The target was a RelE/StbE family addiction module toxin from Parabacteroides. Its binding site was a mostly helical surface on which glutamates lay beside aromatic and aliphatic side chains.

Target sequence: MEIVWSSFATEGLFSILEYVETDFGSRVSQRVYTDIMGYIETLTKFPNLGIHDDIFSTETLEVRYLLCKQNIIYYLIYKETIYLLSIANSNQSSDRIRKVIADYLRLYK

Starting antibody Fv: VH: EVQLEESGPELVKPGASVKISCKASGYFFPVYQMNWLRQKPGQGLEWIGWVRADFINYNEKFKDKATLTADTSSSIVYMHLSSLTSDDNAVYFCTRHRHHRGFDYWGEGTLLTVSS VL: DILMTQTPLSLPVSLGDQASISCRSSQSLINEYGNNRLEWYLQKPGQSPTLLIYKGSNRHSGVPDRFSGSGSGTDFTLKISRVEAEDLGVYYCFQSVNDMYTFGAGTKLEVK

Folding the sequences together gives this model.
């Protein structure tokens, strides 16, 4: 199954990696990158692996999330393609993340 | 310490192609955007595109002119410029863009001269 | 594309003067996190540009406090409280709010 990255998910990932490299060094940042990309690769084989999200899902759009340690990966499945909506550290404000996901979902209605 | 080393000046004929490089050191290469900019003689800065890990983004104006690649194991970004004309005469900068800052480290620039 | 308009294009000053450079964008530069994706750069003759200000108002490390950035959304200003000889050159504003990055045309700060 194909993976499509939203700009918000891409910028979220590299924001986390920059933070981690600055505070914990390059080896830790490389480990975080490898772990997150490994979870995303697993979705190509097991797209329903993530937890169903009742807040953002509709009758036509199923939103799921994966927990990768302190990082949350939100995605949806549409027409046999996986769309990455957000990658964020769990310490970020959930209200802001929810607003961004809601704005993104309007583009696929 | 962060360093960006660009390849040296290029003198080429019209219609040729050139590949210029930027070698990064002193940081974890895939985390940050490596950008290419163009500056024609006496003119301002133009953004060409960037590479970050497996992601590439281009200015639409340059999509048919420039091709960006990276060798992550060597920490080198390449820019291939095709079908050169005198309109491509410029200095080409590589520069790192941080998500939470800006262009904080710059190469010295690569002068490209296309002469007939 | 977001159009970045700098004024003035040329700014002659006497050393010690205050200088003010304007940058206006055709669209808001505020991203989803509420940050202005606006940066200021100085390019001295024969040199690579250097970062002065990021996120509209934050000074980059090592930049003297006589430089200040202000504004939000579409209207931004760079001020130099007391121009020194090392401040002469061309100033650029730059935006990275979307996938198509753009520079202003530049403002040349030069001695009268």
């Amino acid at each position: 199954m194909e993976i499509v990255w939203s700009s918000f998910a891409t910028e979220g990932l590299f924001s986390i990696l920059e933070y981690v490299e600055t505070d914990f060094g390059s080896r830790v940042s490389q480990r975080v990158y490898t772990d997150i990309m490994g979870y995303i690769e697993t979705l190509t084989k097991f797209p329903n692996l993530g937890i169903h999200d009742d807040i953002f899902s509709t009758e036509t759009l199923e939103v799921r999330y994966l927990l990768c340690k302190q990082n949350i990966i939100y995605y949806l499945i549409y027409k046999e393609t996986i769309y990455l909506l957000s990658i964020a550290n769990s310490n970020q404000s959930s209200d802001r993340i929810r607003k961004v996901i809601a704005d993104y979902l309007r583009l696929y209605k | 310490e962060v360093q960006l080393e660009e390849s040296g000046p290029e003198l080429v004929k019209p219609g040729a192609s050139v590949k210029i490089s930027c070698k990064a050191s002193g940081y974890f290469f895939p985390v940050y955007q490596m950008n290419w900019l163009r500056q024609k003689p006496g003119q301002g800065l133009e953004w060409i595109g960037w590479v970050r890990a497996d992601f590439i983004n281009y200015n639409e104006k340059f999509k048919d002119k420039a091709t960006l690649t990276a060798d992550t194991s060597s920490s080198i970004v390449y820019m291939h410029l095709s079908s050169l004309t005198s309109d491509d005469n410029a200095v080409y900068f590589c520069t790192r863009h941080r998500h939470h800052r800006g262009f904080d480290y710059w190469g010295e620039g690569t002068l490209l001269t296309v002469s007939s | 594309d977001i159009l970045m308009t700098q004024t003035p294009l040329s700014l002659p000053v006497s050393l010690g003067d205050q200088a003010s450079i304007s940058c206006r964008s055709s669209q808001s530069l505020i991203n989803e996190y509420g940050n202005n994706r606006l940066e200021w750069y100085l390019q001295k003759p024969g040199q690579s540009p250097t970062l002065l200000i990021y996120k509209g108002s934050n000074r980059h490390s090592g930049v003297p406090d006589r430089f200040s950035g202000s504004g939000s959304g579409t209207d931004f200003t760079l001020k130099i409280s007391r121009v020194e000889a090392e401040d002469l050159g061309v100033y650029y504003c730059f935006q990275s709010v979307n996938d198509m990055y753009t520079f202003g045309a530049g403002t040349k700060l030069e001695v009268k």

Residues are numbered sequentially along each chain, and binder residues are marked VH or VL. All structures and outcomes came from computed models of the complex, not from measurements.

Initially, VH supplied most of the interface. CDR-H1 lay against target L17, E18, E21, S26, S29 and Q30, CDR-H2 met W5, E11 and F14, and CDR-H3 engaged E11, S15 and E18.

## Round 1: VH H100Y

VH H100Y, in CDR-H3, left predicted affinity about the same. Histidine had packed and hydrogen-bonded with target S15 and E18, whereas tyrosine only grazed them. Those contacts were apparently dispensable, and the starting design was retained.

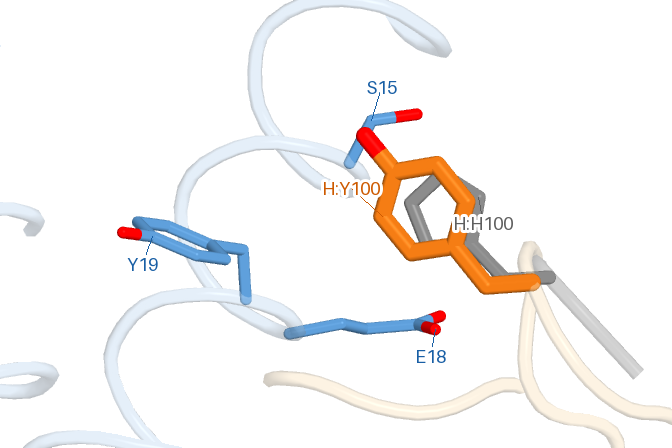
VH H100Y is shown near target S15, E18 and Y19, with the old side chain gray, the new one orange and target residues blue. In every panel, a dashed line is a polar contact in that particular model; some don't hold up in repeat predictions, and the text doesn't count them.

## Round 2: VL G34N

The CDR-L1 substitution VL G34N was predicted to be harmless but offered no gain. Neither residue made lasting contact with the target. A salt bridge between VH R98 and target E18 disappeared without evident cost. Glycine stayed.

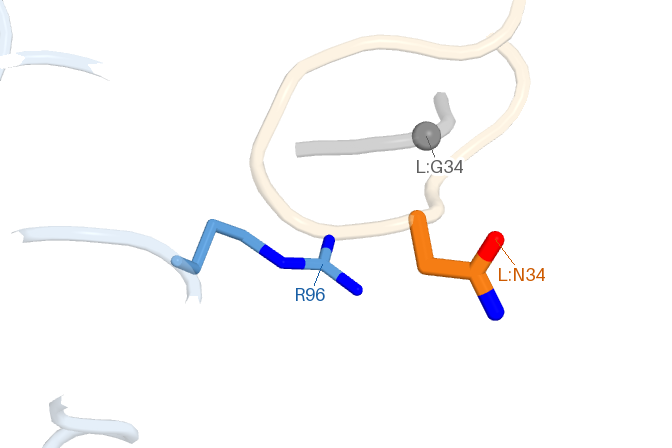
VL G34N is shown with target R96.

## Round 3: VH H99M

Predicted affinity was higher with VH H99M, in CDR-H3. Methionine gave up histidine's hydrogen bond to target E11 but kept the backbone hydrogen bond to E18, and its packing extended from E11 and S15 to include F14 and E18. The flexible, nonpolar chain probably fitted this stretch of helix better than the polar ring. The substitution was carried forward.

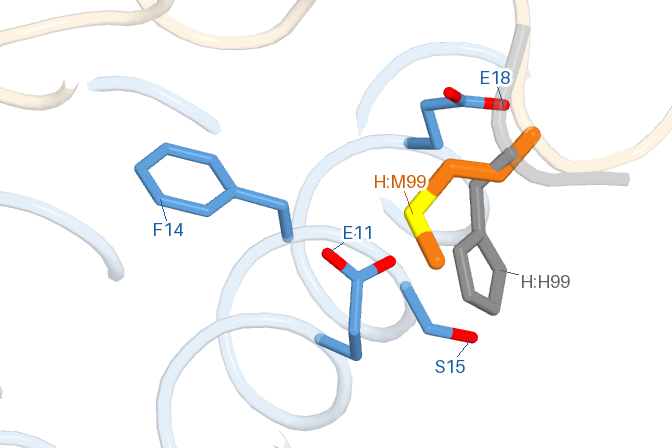
VH H99M is shown with target E11, F14, S15 and E18.

## Round 4: VH V31A

VH V31A, in CDR-H1, was predicted to be neutral relative to the best design so far and was not adopted. Valine had touched target L17 and E18, while alanine reached only L17, which may have sufficed. Target E11 also lost its salt bridge with VH R52 and came close to the like-charged VL E32.

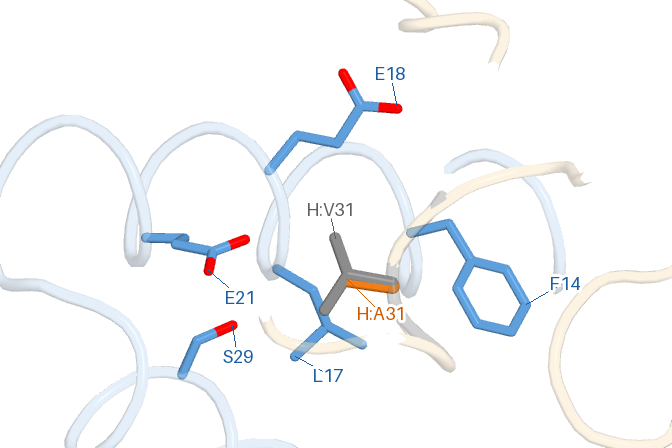
VH V31A is shown with target F14, L17, E18, E21 and S29.

## Round 5: VH R52L

In CDR-H2, VH R52L was predicted to be very harmful and was discarded. Leucine preserved packing against target F14 but could not replace the salt bridge to E11, which now lay near VL E32. The backbone hydrogen bond from VH F28 to target E21 was lost, as was contact between VH V31 and target E18. Because round 4 had tolerated losing the same salt bridge, the penalty may have reflected this wider disturbance.

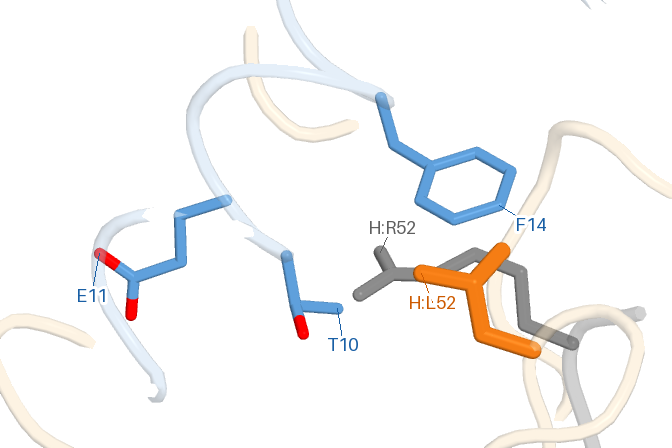
VH R52L is shown with target T10, E11 and F14.

## Round 6: VH Y32E

Predicted affinity was far lower with VH Y32E, in CDR-H1, so it was not kept. Tyrosine had rested against target E18 and E21 and hydrogen-bonded to E21. The glutamate could not be placed reliably, but losing the ring and adding negative charge beside these acids was a plausible cause.

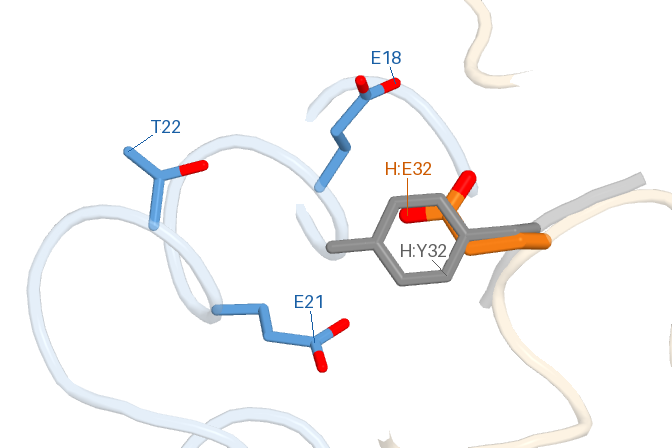
VH Y32E is shown with target E18, E21 and T22.

## Round 7: VH H100Y

VH H100Y, now tested alongside VH M99, again made little difference to predicted affinity. Histidine's hydrogen bond to target S15 and packing against E18 gave way to tyrosine packing against S15. The position seemed tolerant, and histidine remained.

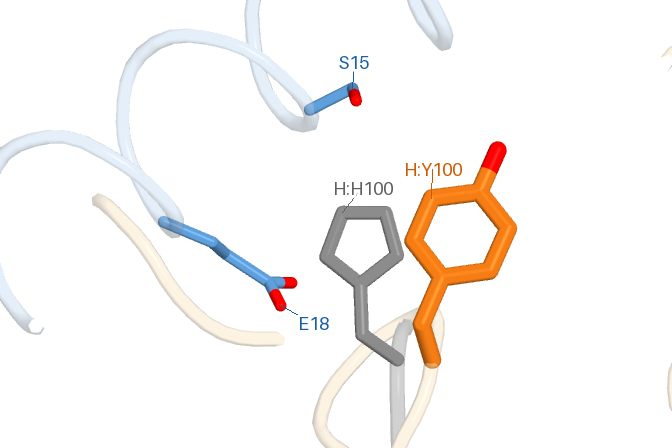
VH H100Y is shown with target S15 and E18.

## Round 8: VH Y32F

VH Y32F was predicted to be helpful and joined VH H99M in the best design so far. Phenylalanine kept the packing against target E18 and E21 without the hydrogen bond to E21, while VH H100 lost contact with E18. The ring thus appeared to matter more than the hydroxyl, whose bond may not have repaid the cost of shedding water.

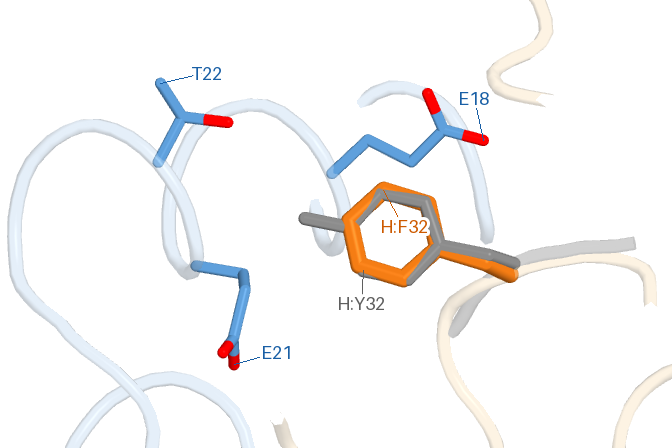
VH Y32F is shown with target E18, E21 and T22.

## Round 9: VL Y33F

With VL Y33F, in CDR-L1, predicted affinity was essentially unchanged. The ring exchanged contact with target R96 for contact with F8 and E11, apparently an even trade. The substitution was not carried forward.

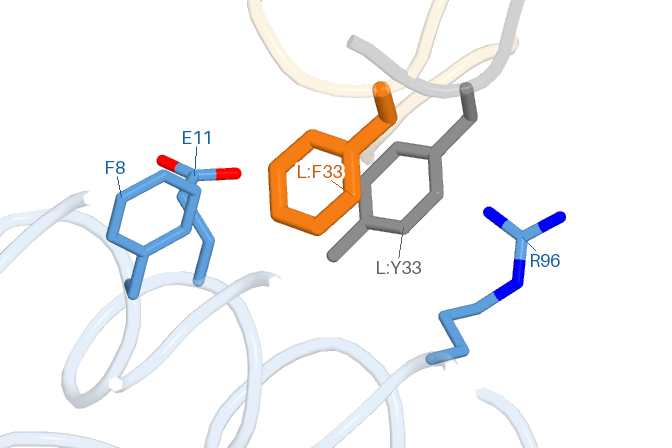
VL Y33F is shown with target F8, E11 and R96.

## Round 10: VL Y33I

VL Y33I was predicted to be harmless, with no benefit, and tyrosine was retained. Isoleucine only brushed target R96, where tyrosine had packed, suggesting that this contact contributed little.

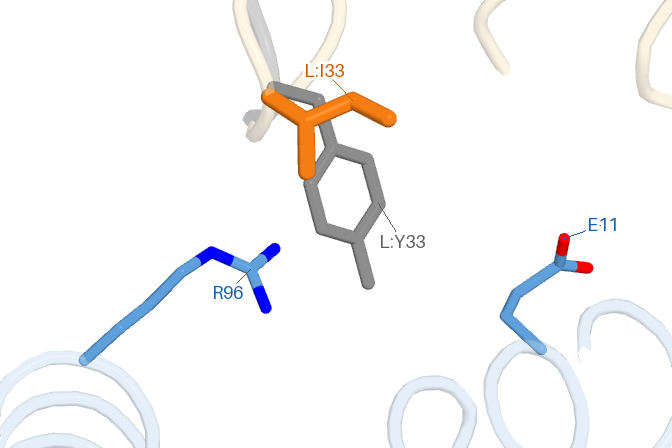
VL Y33I is shown with target E11 and R96.

## Round 11: VH F32W

VH F32W gave much lower predicted affinity and was dropped. Tryptophan still lay against target E18 and E21 and added a hydrogen bond to E21, so the contacts did not explain the loss. The larger ring may have been difficult to accommodate.

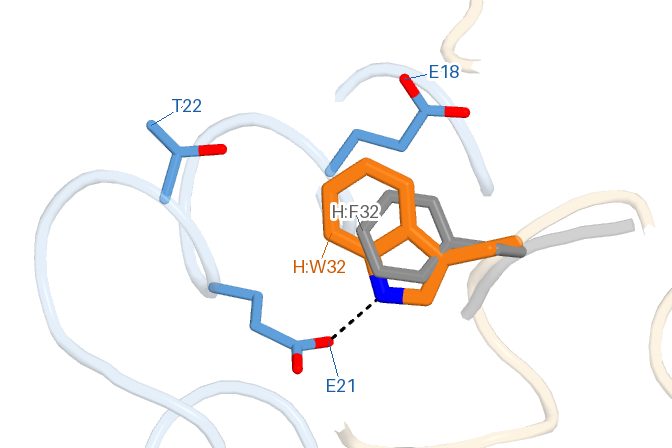
VH F32W is shown with target E18, E21 and T22.

## Round 12: VH Y27Q

The CDR-H1 substitution VH Y27Q was predicted to be harmful. Both residues made only marginal contact with target E21 and S26, leaving no clear explanation at the interface. Tyrosine, which was kept, may have supported the shape of the loop.

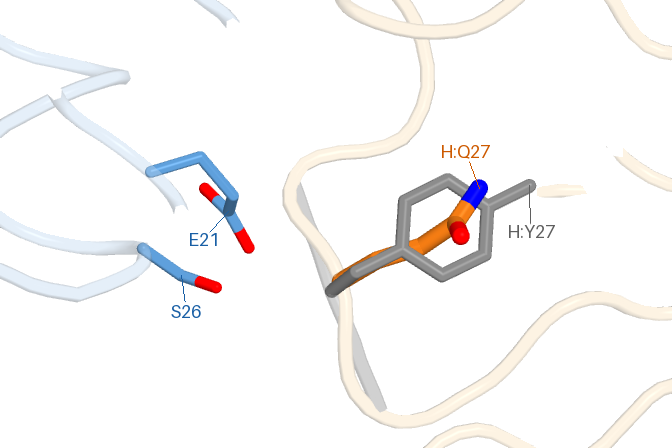
VH Y27Q is shown with target E21 and S26.

## Round 13: VH V31N

Predicted affinity fell sharply with VH V31N, and valine stayed. Asparagine still touched target L17 and formed hydrogen bonds to E21 and S29, but lost valine's packing against E18. VH F28 lost contact with target S29, although VH R98 and H100 gained contacts along target S15 and E18. Since alanine had been tolerated, burying a polar amide seemed a likelier cause than the lost E18 contact.

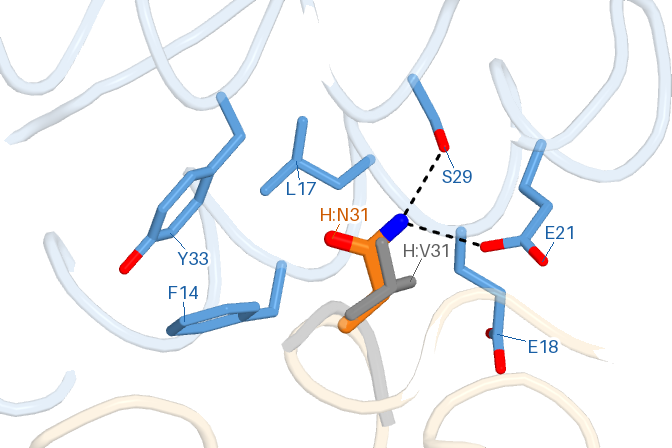
VH V31N is shown with target F14, L17, E18, E21, S29 and Y33.

## Round 14: VH F55K

VH F55K, in CDR-H2, was predicted to be strongly harmful and was set aside. Phenylalanine had packed against target W5 and F14, while the placement of lysine was uncertain. A charged, flexible chain was probably a poor match for this aromatic patch.

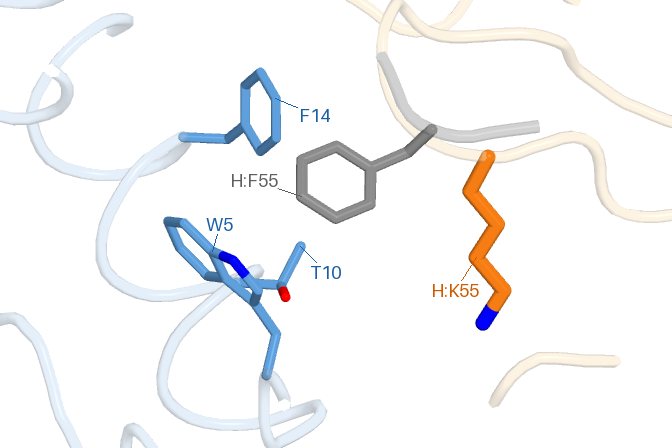
VH F55K is shown with target W5, T10 and F14.

## Round 15: VH F32D

VH F32D lowered predicted affinity greatly and was not adopted. Aspartate lost the ring's packing against target E18 and E21 and found no stable partner. VH F28 also lost its backbone hydrogen bond to target E21 and its contact with target Y33. New contacts from VH R98 and H100, including a salt bridge from R98 to target E21, did not compensate. As in round 6, lost packing and charge repulsion were likely causes.

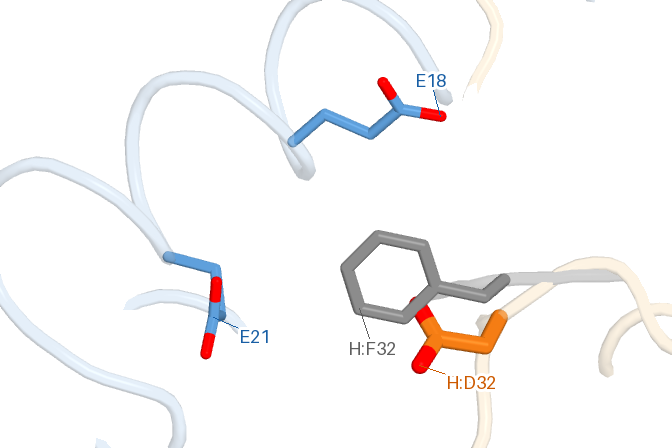
VH F32D is shown with target E18 and E21.

## Round 16: VH D54F

VH D54F, in CDR-H2, raised predicted affinity and was kept. Aspartate had made no persistent target contact, whereas phenylalanine packed against target W5 and M37. The gain probably came from extending the hydrophobic contact beside VH F55.

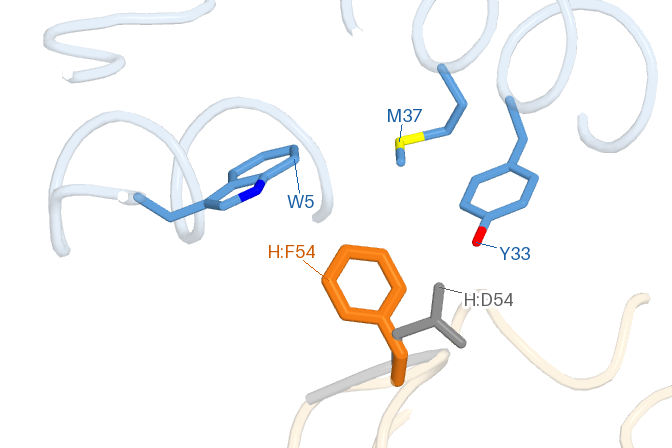
VH D54F is shown with target W5, Y33 and M37.

## Final design and target preferences

The best design overall combined VH Y32F, D54F and H99M. Its interface was modelled with confidence, and its predicted affinity was far higher than that of the starting Fv.

Final sequence: VH: EVQLEESGPELVKPGASVKISCKASGYFFPVFQMNWLRQKPGQGLEWIGWVRAFFINYNEKFKDKATLTADTSSSIVYMHLSSLTSDDNAVYFCTRHRMHRGFDYWGEGTLLTVSS VL: DILMTQTPLSLPVSLGDQASISCRSSQSLINEYGNNRLEWYLQKPGQSPTLLIYKGSNRHSGVPDRFSGSGSGTDFTLKISRVEAEDLGVYYCFQSVNDMYTFGAGTKLEVK

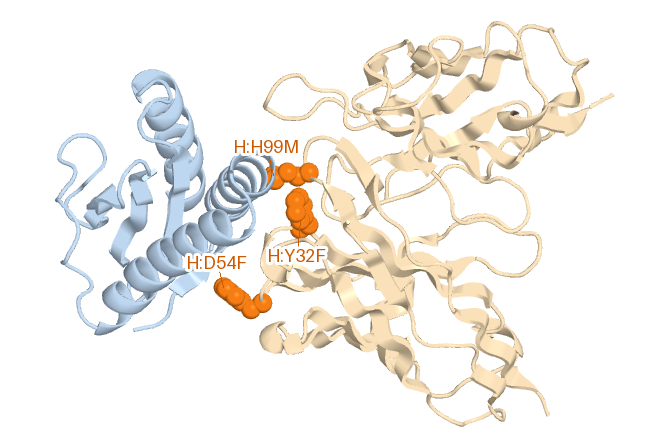
The final complex is shown with the target pale blue, the binder pale orange and the side chains changed by VH Y32F, D54F and H99M as orange spheres.

The predictions favored an interface carried by VH, with nonpolar packing even beside the target's glutamates. In CDR-H1, they favored phenylalanine at VH 32 against target E18 and E21, and a small nonpolar residue at VH 31 against target L17. VH F28, never varied, covered target S26, S29, Q30 and Y33. In CDR-H2, phenylalanines at VH 54 and 55 suited the patch formed by target W5, F14 and M37, while arginine at VH 52 met target E11 and F14. In CDR-H3, methionine at VH 99 suited the helix from target E11 to E18. VH 100, VL 33 and VL 34 were indifferent to the substitutions tried.

The predictions argued against acids or tryptophan at VH 32, asparagine at VH 31, glutamine at VH 27, leucine at VH 52 and lysine at VH 55. Overall, they favored nonpolar side chains of fitting size over additional hydrogen bonds.